Designing an antibody against a Ruminococcus Smr/MutS family protein

The target is a Smr/MutS family protein from Ruminococcus, possibly a single domain of it. The binder is an antibody Fv, with each chain numbered sequentially.

Target: MSSGIIEIDLKGMRTEEAKEAIDQQLSRMSGSDYRLRVFHGLDKGINIRDMIYDEYTYGQHPRIIRVEHGWNGGITELVLKDY

Starting design: VH: DVQLQESGPSLVKPSQTLSLTCSVTGDSVTRRAWSWIRKFPGNRLEYMGFVNYNGGTFYNPSLKSRISITRDTSKNQYYLDLNSVTTEDTATYYCANVPKGYWGQGTLVTVSA VL: DIVLTQSPATLSVTPGNSVSLSCRASQSVGFALHWYQQKSHESPRLLIKYASTRMSGIPSRFSGSGSGTDFTLSINSVETEDFGMYFCQQLETLPYTFGGGTKLEIK

Computed backbone of the complex, before any changes:
Amino acid sequence: MSSGIIEIDLKGMRTEEAKEAIDQQLSRMSGSDYRLRVFHGLDKGINIRDMIYDEYTYGQHPRIIRVEHGWNGGITELVLKDY
Amino acid sequence: DVQLQESGPSLVKPSQTLSLTCSVTGDSVTRRAWSWIRKFPGNRLEYMGFVNYNGGTFYNPSLKSRISITRDTSKNQYYLDLNSVTTEDTATYYCANVPKGYWGQGTLVTVSA
Amino acid sequence: DIVLTQSPATLSVTPGNSVSLSCRASQSVGFALHWYQQKSHESPRLLIKYASTRMSGIPSRFSGSGSGTDFTLSINSVETEDFGMYFCQQLETLPYTFGGGTKLEIK
């Protein structure tokens, strides 16, 4: 049962691996999925957060309309569609 | 290395269109959102808008119907047209990619009779 | 639009002393805040990305902190080459607005 929100846990990954994981996950997401929620953590996960902003912000990726901060600093949201 | 270079006239008359070119080397205008930003006398910076990887645009509502940002992928360039300028549009204009922090050298455009 | 308020507008300092520059956002921008240095007749130079990540080639005396609405750029032991304008910019919500700047000048 999909809520339209897909979550992935990338804590501990190197930045290059995290980007590949995000791209793979995006390729698997259906037209009904609206948001990819990324758990990256606070300490070493800051590198993953920064990479997400660098590569996916407004107009820089075909699947992503914007990037938002999550409800804490260890979470970043990639928005695919607005409702 | 990514480099951005603005070019265009340094003097424009009121009511005319200000037209600038940004030449991009080391990256492609089809890969990122490429922005125009201007700095007024007095050190106020204004984000003007971008053109993205497939030609889509965002324009600051403060500039609404006066701004157009386009690109030519064969020349790896993108452009600013700002219509109906007044002396209040006198500024240094920069091309930029904001997330990566890439900026051109800037070009001063003076709007004067 | 998100308003960024930088304070103080001007900061006079004797080289060797340390300073802190403030940027306050009208609503949360998470960590999506850049700090720039701009000297006369130059383009902005990105110092700190995403609140706290120092760019390659930027001296370790520069550091950034904060999140949400309150951000600080710290410069330990200011050097004569550090004088100029400092701007913050948020990247959370379009348009990507800038603060009004802080001028760092010699005392």

The target's site comprises helical residues R49, D50, Y53, D54 and E55, loop residues Y58, G59, Q60 and P62, and H69 on a strand. Every structure and binding outcome here is a prediction computed from a modelled interface, not a measurement. Each variant is built on, and compared with, the best so far: the working design.

Is heavy-chain N97Y + light-chain G30D a good idea or a bad one for binding? Result: a bad one; predicted affinity drops sharply. The original residues, in CDR-H3 and CDR-L1, only graze target Q60 and H69 respectively. The variant has no reliable pose, so contacts cannot explain the drop.

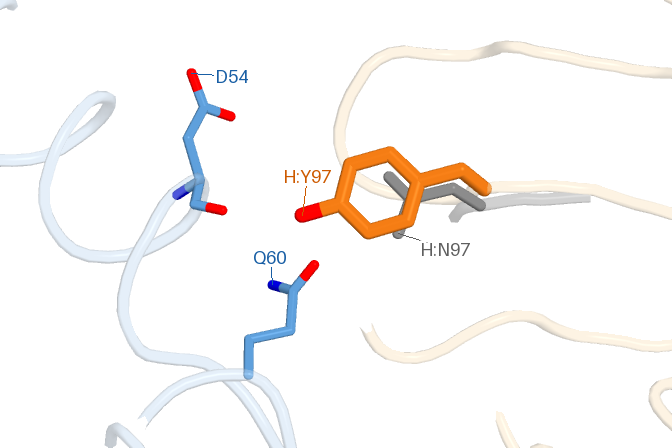
Heavy-chain N97Y laid onto the earlier pose, with the old side chain gray, the new one orange, and target D54 and Q60 blue. Throughout, dashed lines are the polar contacts of just the one model drawn; only those that persist from model to model count as bonds in the text.

With light-chain F31Y + Y50T, is binding tightened or loosened? Result: loosened, by the look of the model. In CDR-L1, Y31 keeps the contact with target R49 and adds G73. In CDR-L2, Y50 lies across target D50, Y53 and D54, hydrogen-bonding to D54. The smaller threonine bonds to R49 and D50 but lets go of D54, a plausible cost.

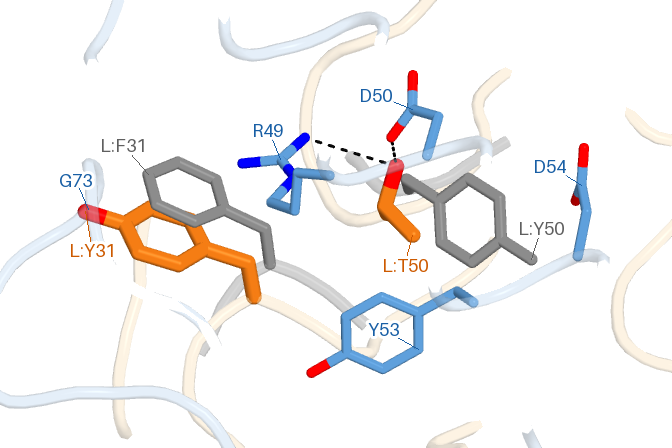
Light-chain Y50T and F31Y with target R49, D50, Y53, D54 and G73.

Is light-chain G30Y + Y96H a gain, a loss or a wash? Result: a predicted gain. Y30 rests against target H69, which glycine hardly reaches, and neighbouring light-chain F31 adds contacts with target Y53 and H69. In CDR-L3, H96 retains the packing on target Y58 and adds a hydrogen bond. Either substitution may outweigh the few contacts lost elsewhere, and both enter the working design.

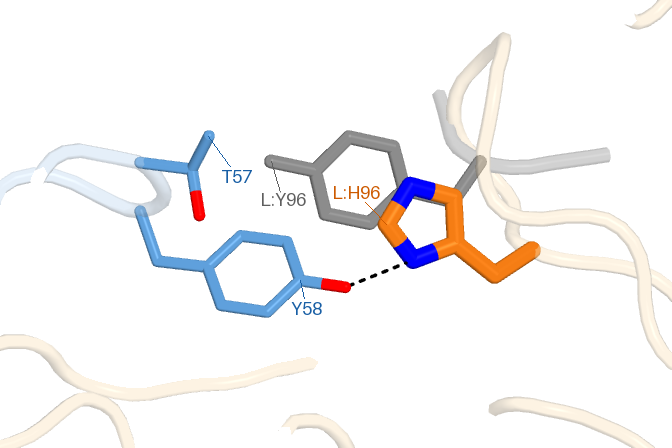
Light-chain Y96H with target T57 and Y58.

Would heavy-chain Y53R + light-chain K49N make the antibody bind any differently? Result: yes, far more weakly in the prediction. Heavy-chain Y53, in CDR-H2, covers the target loop from G59 to P62; arginine turns instead to Q60 and a salt bridge with E55. At light-chain framework position 49, neutral asparagine gives up the salt bridge to target D54. The pose shifts, heavy-chain K100 loses target E55, and the new pairings apparently fail to compensate.

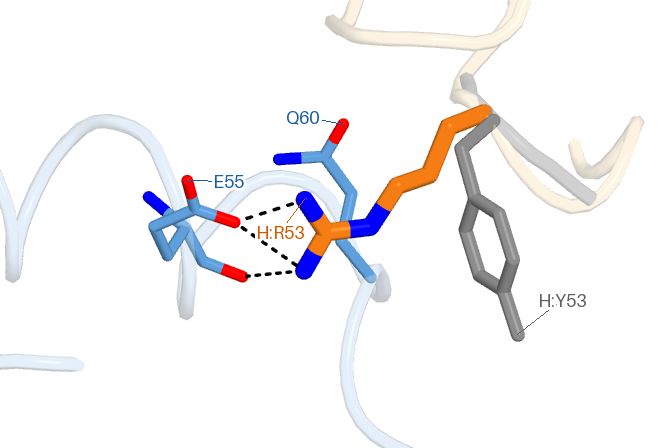
Heavy-chain Y53R with target E55 and Q60, the old binder laid onto the new pose.

Does heavy-chain N52K + light-chain Y30N improve complementarity? Result: no, modelled binding worsens greatly. Position 52, in CDR-H2, still touches target G59, and N30 still touches target H69, even adding a hydrogen bond. The contacts do not explain so large a loss.

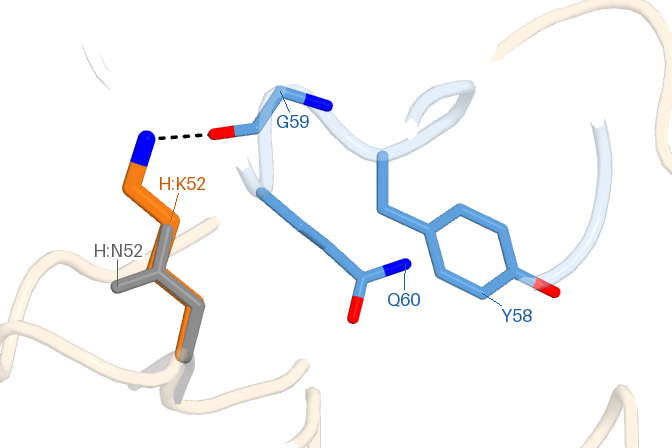
Heavy-chain N52K with target Y58, G59 and Q60, the old binder laid onto the new pose.

Is complex formation favoured or disfavoured by light-chain F31W + H96I? Result: neither; it is predicted to be about the same. Tryptophan covers target R49, Y53 and H69 just as phenylalanine does, suggesting room for a larger ring. Isoleucine packs against target Y58 without histidine's hydrogen bond. The working design stays unchanged.

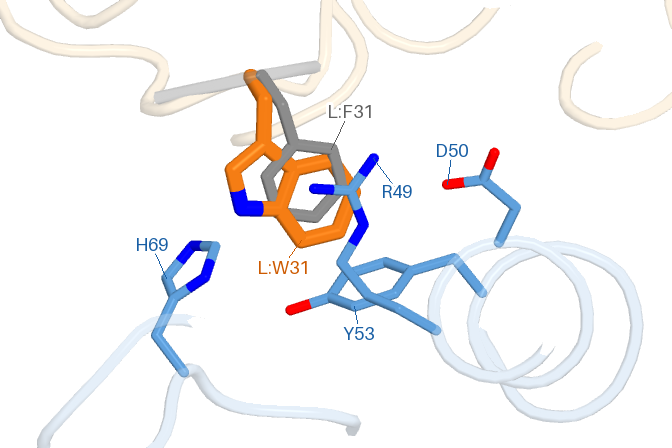
Light-chain F31W with target R49, D50, Y53 and H69.

Good idea or bad: heavy-chain F50V + K100R? Result: bad; expected binding drops. In CDR-H3, arginine preserves the salt bridge to target E55 and adds hydrogen bonds to Q60 and the D54 backbone. In CDR-H2, however, valine falls short of target Y58, where phenylalanine packs, and light-chain H96 loses its bond to that residue. The poorer cover of Y58 may be responsible.

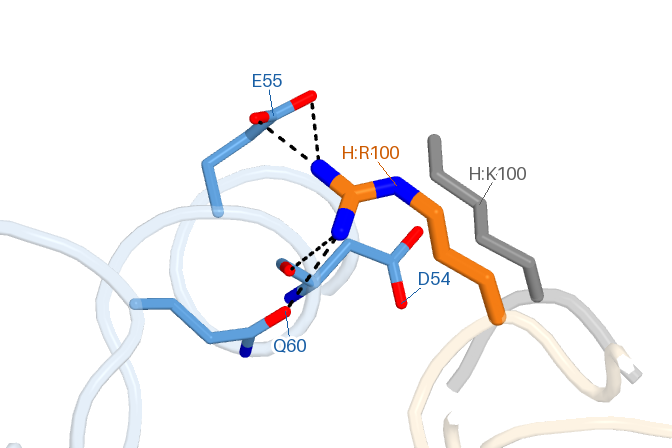
Heavy-chain K100R with target D54, E55 and Q60.

Does light-chain Y30H + F31N tighten or loosen binding? Result: it loosens it greatly, by the model's account. The two original rings together cover target R49, Y53 and H69. Smaller, more polar residues would offer less packing surface, but without a trustworthy pose this remains an inference.

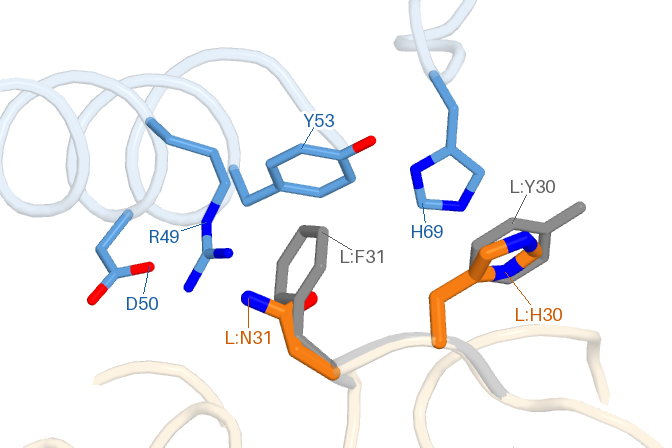
Light-chain F31N and Y30H laid onto the earlier pose, with target R49, D50, Y53 and H69.

Gain, loss or wash for heavy-chain N52P + light-chain Y50D? Result: a large predicted loss. No dependable pose emerges. Aspartate would replace tyrosine's packing and hydrogen bonding with a negative charge beside target D50 and D54, inviting repulsion. Proline could also distort CDR-H2 where asparagine meets target G59.

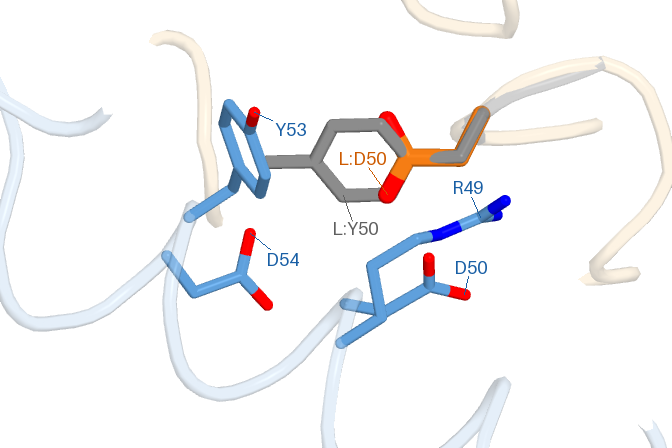
Light-chain Y50D laid onto the earlier pose, with target R49, D50, Y53 and D54.

Would heavy-chain T30S + light-chain H96Y change how the antibody binds? Result: yes, it is expected to bind more weakly. Neither threonine nor serine, in CDR-H1, holds a lasting target contact. The restored Y96 loses both of histidine's interactions with target Y58, although it packs there in the starting design. That loss is the likelier cause, and suggests that its fit depends on the surroundings.

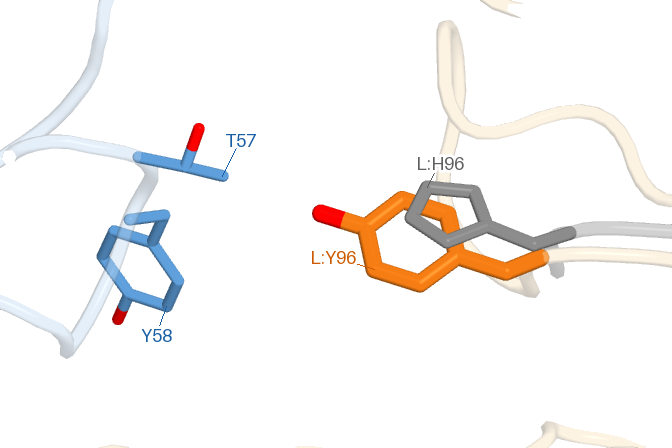
Light-chain H96Y with target T57 and Y58.

Is complementarity improved by heavy-chain Y53F + light-chain E92D? Result: no, predicted binding is much worse. Without the hydroxyl, F53 keeps target Q60 and P62 but loses G59 and H61. In CDR-L3, E92 packs against and hydrogen-bonds to target H69; aspartate, one carbon shorter, seems unable to reach. Light-chain F31 also loses H69, so two conservative substitutions thin two separate patches.

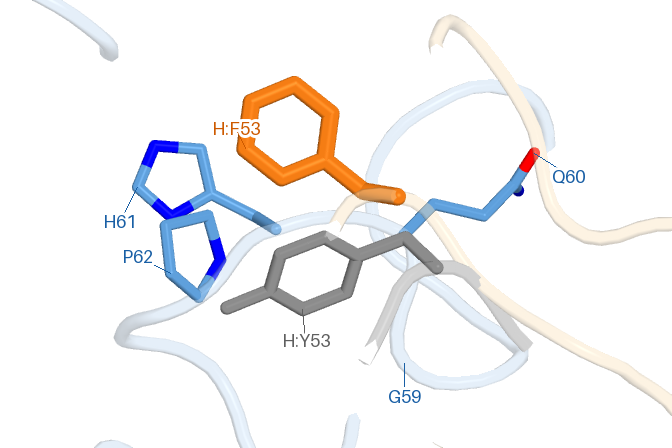
Heavy-chain Y53F with target G59, Q60, H61 and P62.

Does heavy-chain A33I + light-chain K49N favour or disfavour the complex? Result: it is strongly disfavoured in the model. A33, in CDR-H1, fits against target Y58 and Q60, where isoleucine might be crowded, and asparagine again removes the charge that pairs with target D54. The pose is too uncertain to confirm either explanation.

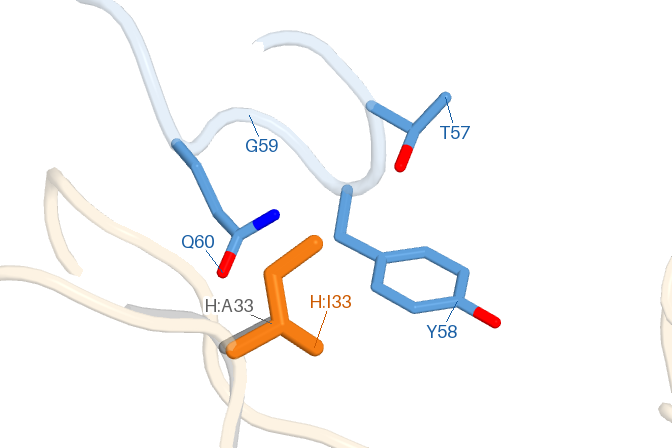
Heavy-chain A33I laid onto the earlier pose, with target T57, Y58, G59 and Q60.

Is heavy-chain N52G + light-chain Y50F a good idea? Result: no; computed affinity falls. Glycine only brushes target Y58 and G59, giving up asparagine's packing. F50 stays on target D50 and Y53 but, lacking a hydroxyl, loses the hydrogen bond and packing with D54. Either loss could matter.

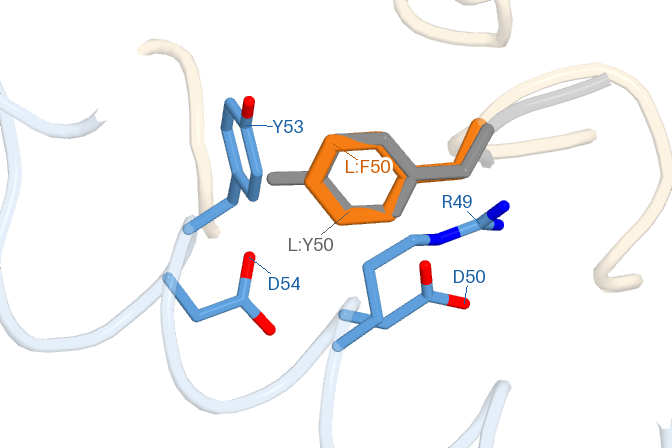
Light-chain Y50F with target R49, D50, Y53 and D54.

Tighter or looser with light-chain V29I + Y30S? Result: looser, going by the prediction. Position 29 has no stable target contact either way. Serine still touches target H69, presumably over less surface than tyrosine, while heavy-chain A33 and P99 slip off target Y58.

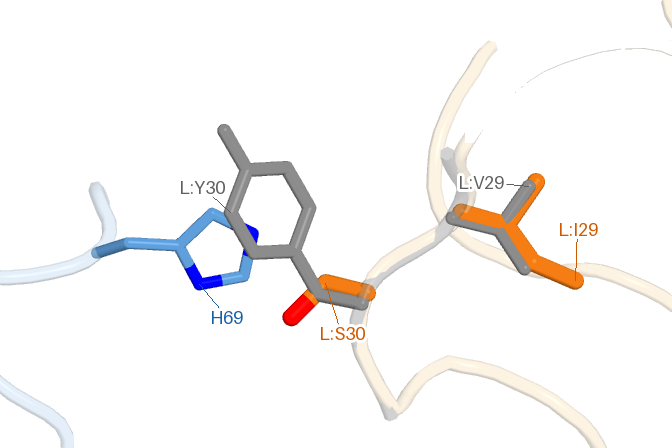
Light-chain Y30S and V29I with target H69.

What about light-chain A32V + P95L: gain, loss or wash? Result: a modelled gain. In CDR-L1, valine packs against target Y53, which alanine no longer steadily reaches, perhaps filling a small gap. Position 95 makes no lasting target contact before or after, though removing proline could help by relaxing CDR-L3. Light-chain H96 loses its hydrogen bond to target Y58, which therefore looks dispensable. Both substitutions join the working design.

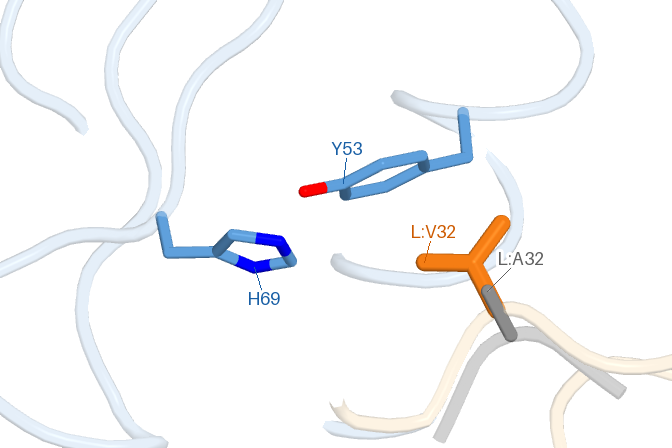
Light-chain A32V with target Y53 and H69.

Would heavy-chain R31K + light-chain Y30R alter binding? Result: yes, it is predicted to be far weaker. Heavy-chain position 31 just skims target Q60 in both forms. R30 keeps packing on target H69 and hydrogen-bonds to it and Y53, but light-chain E92 loses its hold on H69. Arginine may be displacing a more useful partner.

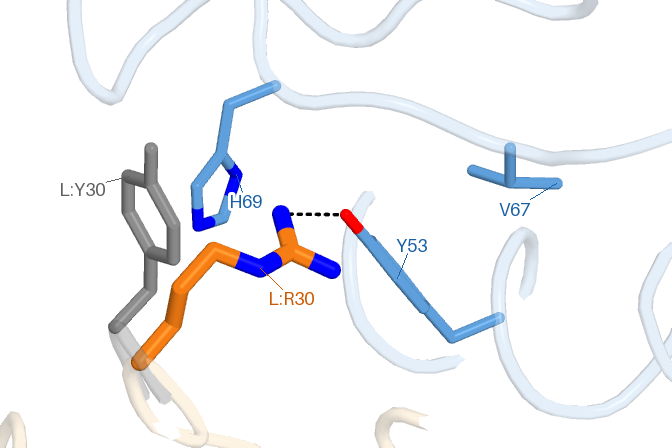
Light-chain Y30R with target Y53, V67 and H69.

Does heavy-chain P99N + light-chain K49Y make for a better fit? Result: no, expected binding worsens sharply. In CDR-H3, N99 packs against target D54, which proline only grazes. Yet Y49 forfeits the D54 salt bridge and scarcely reaches target D50, while light-chain Y50 loses its bond to the D54 backbone and E92 its packing on target H69. Added packing seems a poor exchange for the charge pair.

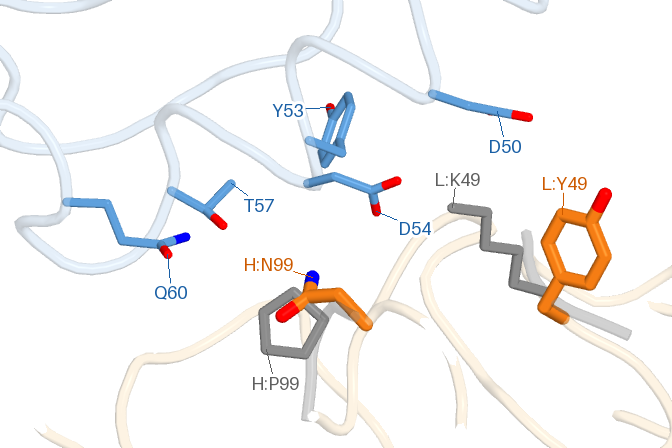
Heavy-chain P99N and light-chain K49Y with target D50, Y53, D54, T57 and Q60.

The best design overall carries light-chain G30Y + A32V + P95L + Y96H. It is predicted to bind far better than the start, with moderate confidence in its interface.

Final design: VH: DVQLQESGPSLVKPSQTLSLTCSVTGDSVTRRAWSWIRKFPGNRLEYMGFVNYNGGTFYNPSLKSRISITRDTSKNQYYLDLNSVTTEDTATYYCANVPKGYWGQGTLVTVSA VL: DIVLTQSPATLSVTPGNSVSLSCRASQSVYFVLHWYQQKSHESPRLLIKYASTRMSGIPSRFSGSGSGTDFTLSINSVETEDFGMYFCQQLETLLHTFGGGTKLEIK

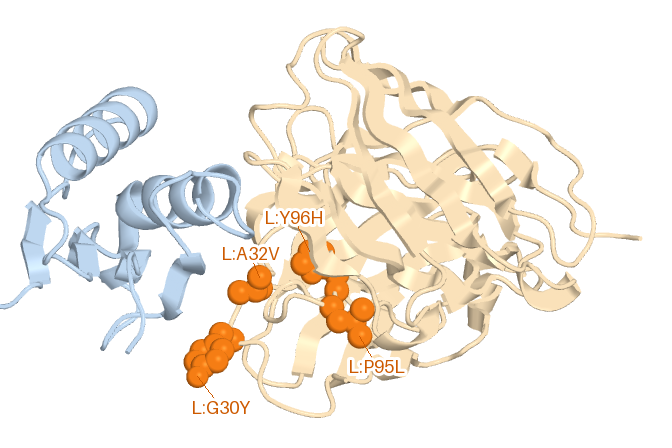
The final complex, with the target pale blue, the binder pale orange and the substituted side chains as orange spheres.

What does this target want? Because substitutions come in pairs, each position's role is an inference. At the target's acidic helix, the predictions favour positive partners: light-chain K49 for D54, and heavy-chain R32 and K100 for E55. They also favour tyrosine at light-chain 50, supplying both a ring and a hydroxyl, with light-chain T53 bonding to target D50.

Around target R49, Y53 and H69, they favour light-chain tyrosine at 30, phenylalanine or tryptophan at 31, valine at 32 and glutamate's full reach at 92. Target Y58 is best flanked by heavy-chain F50 and light-chain L94 and H96, with isoleucine apparently tolerated at 96. The adjoining loop suits heavy-chain A33, N52 and Y53.

The predictions discourage removing the charge at light-chain 49, placing an acid beside target D50 and D54, shortening light-chain E92, and trading well-packed rings for small or charged side chains, even when these add hydrogen bonds.